# A Nanobody Interface with a Bacterial Transglutaminase-like Protein

The target is a bacterial transglutaminase-like domain-containing protein.

Target sequence: MENELKQTFYCDHGHPDIQAVARSLKAGETDPVAIAKLTFYYVRERFPFGFDLYQRKASETLKQGYGVCWNKSLLLVALLRCNQIPAQFGSIPVRRSFVKPAIGAWYWLANNPFYHCLVHAYLNHRWTIMDVTLDKRTYEAFFLPWGVEWGIDWNGVDDVHLYTESVVGPSVTHPDIDAAINKKMGNTELPKCLAAIGNSYMNRQMWKRAEASATAYAQR

Starting nanobody, numbered sequentially along the chain: EVQLVESGGGLVQAGGSLRLFCAASGFTNDTYITAWLRQAPGKRREWVADIFVLPPPRYADSVKDRFTISRDNAKNTVSLQMNSLKPEDTAIYFCARAAPNDDFGYGLSEDDFDYWGQGTQVTVSS

All structures and outcomes described here are computed predictions rather than experimental results.

## The CDR2 tip and CDR3 position 106

The first mutant changes the binder's proline 55 to methionine and tyrosine 106 to tryptophan. Their original contacts are unknown, since the starting design cannot be placed reliably on the target. Modelled in complex, the mutant seems a weaker binder, so the start remains the reference, the best design so far. The mutant's placement is also uncertain, leaving no structural explanation.

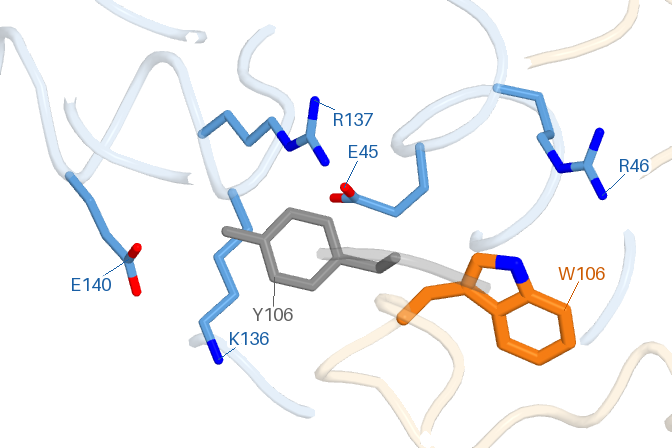
Tyrosine 106 to tryptophan, with the old side chain in gray, the new in orange, and target residues including Glu45, Lys136 and Glu140 in blue. The close-ups each come from a single predicted structure, whose polar contacts are dashed; the text goes by what most predictions agree on, which may be fewer bonds.

The second mutant changes proline 55 to glycine and alanine 99 to lysine, again without known starting contacts. Predicted binding is far better, and this becomes the reference. Gly55 grazes target Tyr42, Phe47 and Leu62, while Lys99 finds no lasting partner. Glycine may let CDR2 settle into a shape that proline forbids, although neither mutation is tested alone.

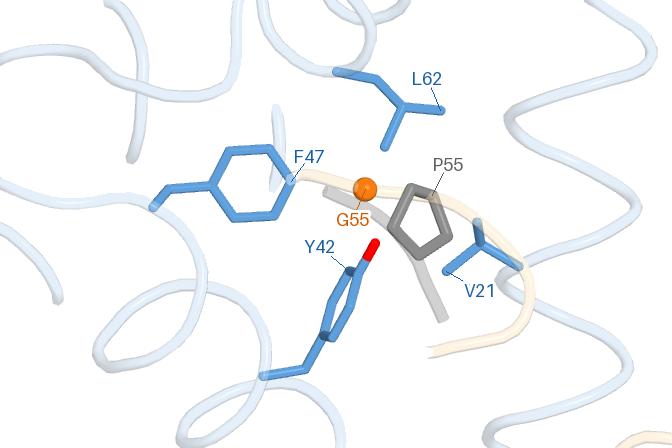
Proline 55 to glycine, beside target Val21, Tyr42, Phe47 and Leu62.

Next come threonine 31 to aspartate and tyrosine 106 to serine. Thr31 rests on target Ala27; Tyr106 lies against target Lys136 and hydrogen-bonds to Glu140. With both applied, modelled binding is enhanced, and the pair is carried forward. Asp31 stays on Ala27, and Ser106 meets target Glu45. A small polar residue may suit this charged patch, but the gain could also come from Asp31.

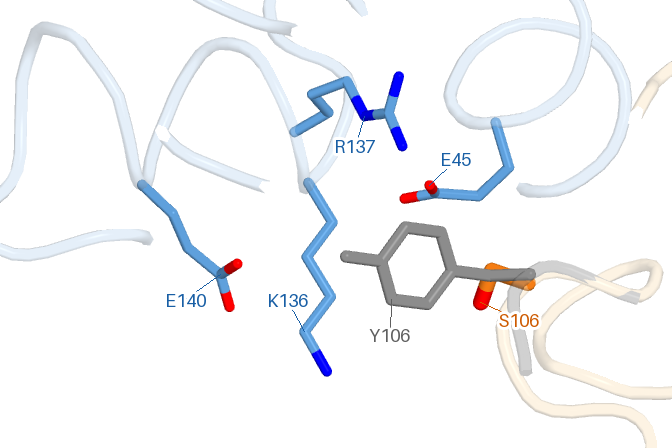
Tyrosine 106 to serine, among target Glu45, Lys136, Arg137 and Glu140.

## Around target Arg46 and Ser24

Phenylalanine 104 to aspartate replaces a CDR3 ring nestled among target Leu25, Leu38, Tyr41, Tyr42 and Arg46. The mutant is predicted to bind far less tightly than the reference and is set aside. No dependable binding geometry remains. In this background, a carboxylate probably cannot fill the ring's largely hydrophobic site.

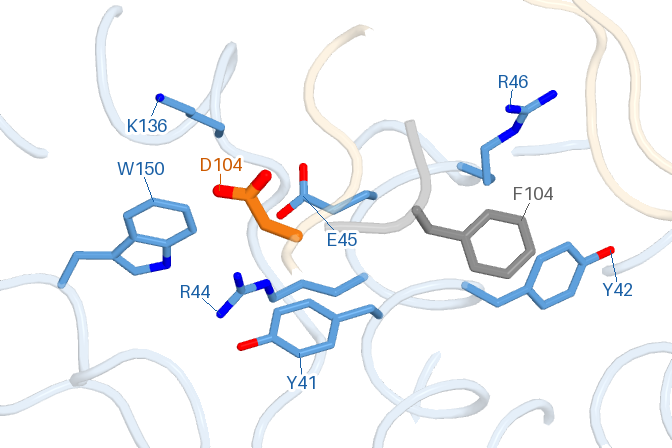
Phenylalanine 104 to aspartate, overlaid on the earlier pose near target Tyr41, Tyr42 and Arg46.

In CDR2, aspartate 50 to histidine is paired with proline 56 to glutamine. Asp50 forms a salt bridge with target Arg46, while Pro56 hydrogen-bonds to that arginine through the backbone and sits against it, Phe47 and Gly65. The pair is expected to disfavor complex formation strongly, and the reference stands. The mutant has no reliable placement, plausibly because it gives up both the charge and the loop shape that accommodate Arg46.

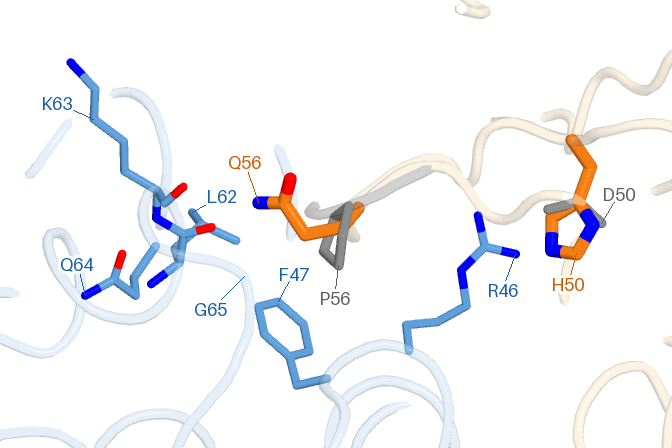
Aspartate 50 to histidine and proline 56 to glutamine, overlaid on the earlier pose near target Arg46, Phe47 and Gly65.

Aspartate 30 to lysine alters a CDR1 residue that makes a backbone hydrogen bond to target Ser24. The mutation greatly weakens predicted binding and is not kept. Lys30 only brushes Ser24. Because the lost bond involves the backbone, the longer, oppositely charged side chain may act indirectly by shifting the loop.

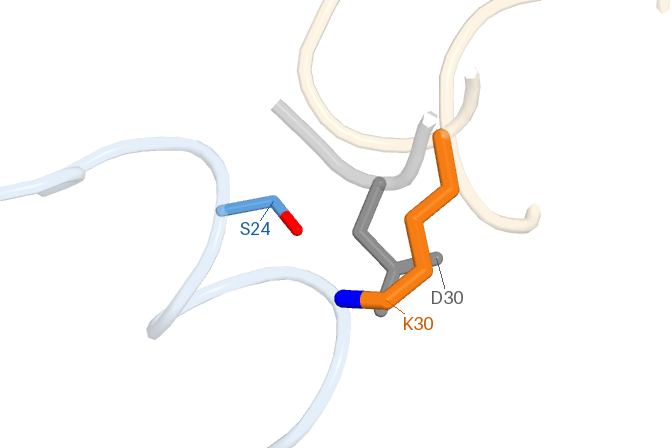
Aspartate 30 to lysine, beside target Ser24.

Another mutant combines asparagine 29 to phenylalanine with phenylalanine 104 to aspartate. Asn29 has no persistent target contact, and Phe104 occupies its site among target Leu25, Leu38, Tyr41, Tyr42 and Arg46. As modelled, this is a stronger binder, and it becomes the reference.

Phe29 also lacks a steady partner, while Asp104 makes a backbone hydrogen bond to target Arg44. Binder Phe52 gains contact with target Arg46, and binder Leu54 with target Leu62. Binder Pro100 moves from target Leu38 to Leu25, and binder Val53 leaves target Ser24. Since Asp104 alone fares so poorly, Phe29 makes the difference, perhaps by reshaping the loops so that they seat differently.

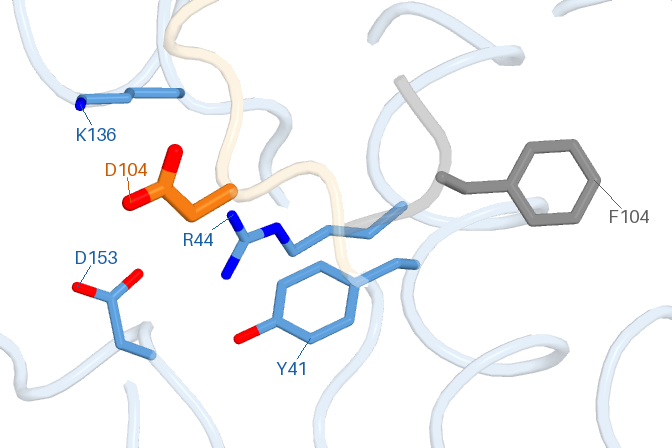
Phenylalanine 104 to aspartate, with the old binder overlaid on the new pose near target Tyr41, Arg44, Lys136 and Asp153.

Aspartate 30 to serine and aspartate 31 to threonine alter the residues that respectively bond to target Ser24 and rest on Ala27. Under these mutations, computed binding is far worse, and both aspartates stay. The mutant cannot be positioned with confidence. Together with the lysine result, this suggests that position 30 prefers aspartate, though serine's effect is not isolated.

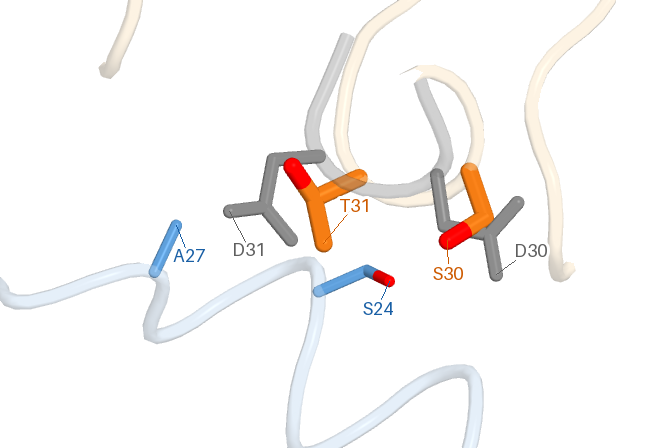
Aspartate 30 to serine and aspartate 31 to threonine, overlaid on the earlier pose beside target Ser24 and Ala27.

## The helical face from target Asp17 to Tyr42

Proline 100 to valine changes the CDR3 residue lying against target Leu25. Predicted binding is roughly maintained, and the reference keeps proline. Val100 makes the same contact, although binder Phe52 loses target Arg46. Either compact nonpolar side chain seems adequate here.

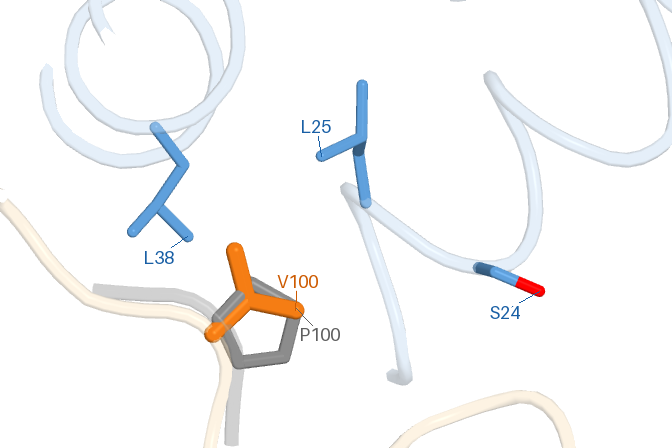
Proline 100 to valine, near target Ser24, Leu25 and Leu38.

Isoleucine 33 to arginine comes with aspartate 102 to phenylalanine. Ile33 skims target Arg46; Asp102 lies against target Lys37 and Tyr41, forming a salt bridge with the lysine. The modelled complex is far less tight than the reference, and neither mutation is retained. No trustworthy pose emerges. Losing the salt bridge and placing a positive charge near Arg46 are both plausible causes.

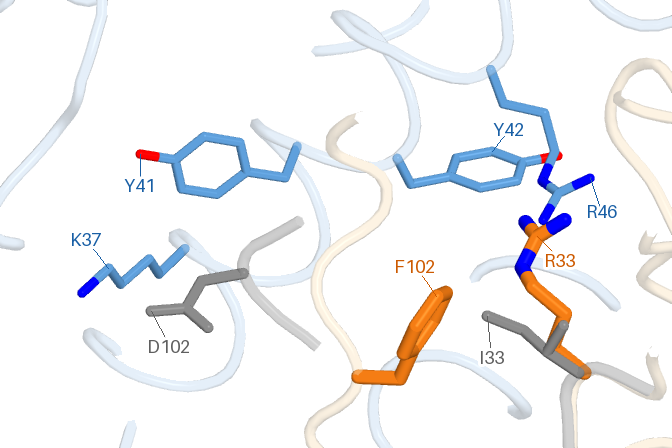
Isoleucine 33 to arginine and aspartate 102 to phenylalanine, overlaid on the earlier pose near target Lys37, Tyr41 and Arg46.

The next mutant joins aspartate 31 to threonine with leucine 54 to alanine. Asp31 touches target Ala27, while Leu54 spans target Asp17, Val21 and Leu62 and makes a backbone hydrogen bond to Tyr42. The pair is predicted to disfavor complex formation and is dropped. Thr31 preserves the Ala27 contact, but Ala54 retains only Asp17, so lost hydrophobic packing is the likelier cause. Elsewhere, binder Val53 gains target Ala20, binder Phe52 loses target Arg46, and framework Asp61 meets the target's like-charged Glu211.

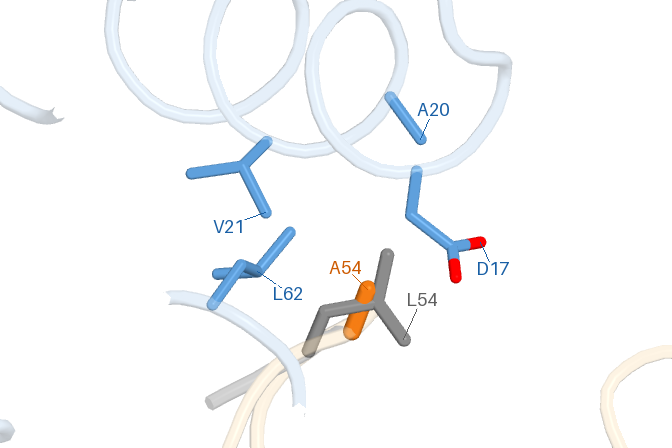
Leucine 54 to alanine, among target Asp17, Ala20, Val21 and Leu62.

Asparagine 101 to methionine affects a CDR3 residue in glancing contact with target Leu38 and Tyr41. The mutation strengthens predicted binding and enters the reference. Met101 touches the same residues just as lightly, while binder Asp61 approaches target Glu211 and binder Phe52 leaves target Arg46. A less polar side chain may suit these neighbors, but the contacts do not explain the gain.

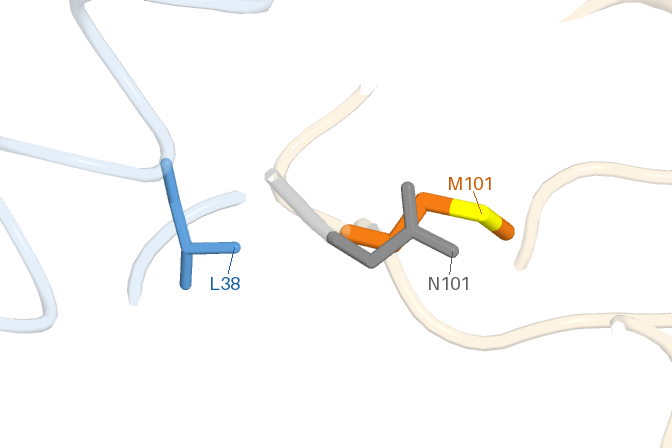
Asparagine 101 to methionine, beside target Leu38.

## CDR3 beside target Arg44 and Lys136

Glycine 105 to asparagine is combined with serine 106 to leucine. Gly105 lightly touches target Arg44, Glu45 and Lys136, and Ser106 now hydrogen-bonds to that lysine. In the modelled complex this mutant appears a weaker binder, and the reference is unchanged. Asn105 has no stable partner, and Leu106 trades the hydrogen bond for contact with Glu45. Binder Ile33, Asp61 and Met101 gain packing contacts, while Leu54, Pro56 and Pro100 lose some. Added bulk may therefore displace the loops more widely.

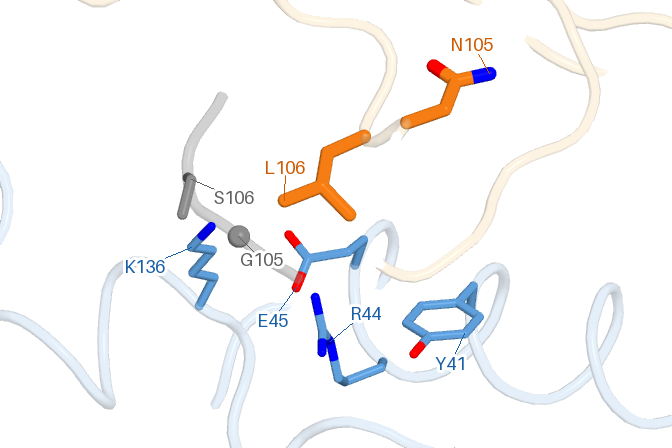
Glycine 105 to asparagine and serine 106 to leucine, with the old binder overlaid on the new pose near target Arg44, Glu45 and Lys136.

Leucine 54 to alanine is also paired with aspartate 104 to phenylalanine. Leu54 covers target Asp17, Val21 and Leu62, and Asp104 has its backbone hydrogen bond to target Arg44. Predicted binding is far worse, so the reference holds. Ala54 keeps only the backbone bond to target Tyr42. Phe104 regains its former site, and binder Asp61 and Asp103 pick up contacts, but binder Pro56, Pro100 and Asp102 lose packing against target Arg46, Leu25 and Tyr41, respectively. The ring may compete with the rearranged interface, although its effect cannot be separated from that of Ala54.

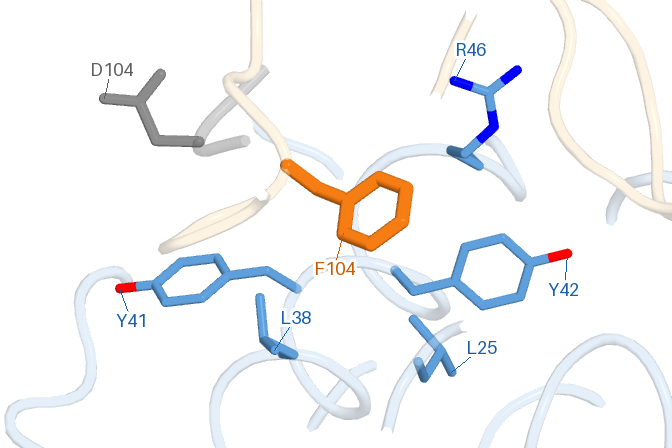
Aspartate 104 to phenylalanine, with the old binder overlaid on the new pose among target Leu25, Leu38, Tyr41, Tyr42 and Arg46.

## The interface as a whole

The best design is the Met101 mutant, which also carries Phe29, Asp31, Gly55, Lys99, Asp104 and Ser106. It is predicted to bind far better than the start, with a confidently modelled interface.

Its sequence: EVQLVESGGGLVQAGGSLRLFCAASGFTFDDYITAWLRQAPGKRREWVADIFVLGPPRYADSVKDRFTISRDNAKNTVSLQMNSLKPEDTAIYFCARAKPMDDDGSGLSEDDFDYWGQGTQVTVSS

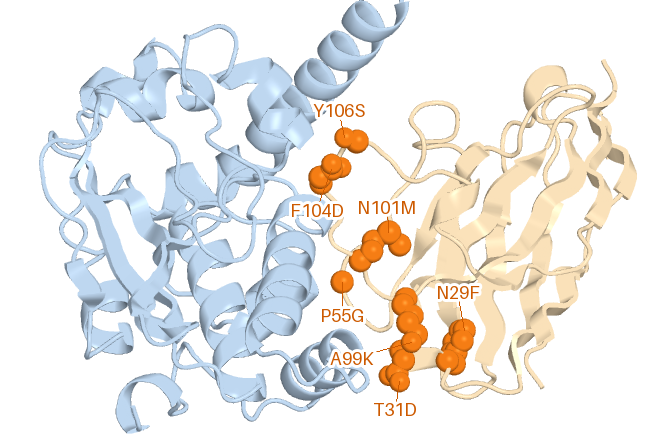
The whole final complex, with the target in pale blue, the binder in pale orange and side chains that differ from the start as orange spheres.

The predictions favor acidic binder residues opposite the target's basic ones: Asp50 with Arg46, Asp102 with Lys37, and Asp61 with Arg137. They also favor a hydrophobic CDR2, with Phe52, Val53 and Leu54 covering target Val21, Leu25, Tyr42 and Leu62, followed by flexible Gly55 and by Pro56 against target Arg46 and Phe47. In CDR1, aspartate is preferred at position 30, beside target Ser24. CDR3 accepts proline or valine at 100, prefers methionine to asparagine at 101, and fares best with small residues at 105 and 106. Its preference at 104 depends on context, with aspartate favored only alongside Phe29.

The same predictions argue against replacing Asp30, removing the salt-bridging aspartates, shortening Leu54 or adding bulk at 105 and 106, although all but the first of these cautions rest on paired mutations.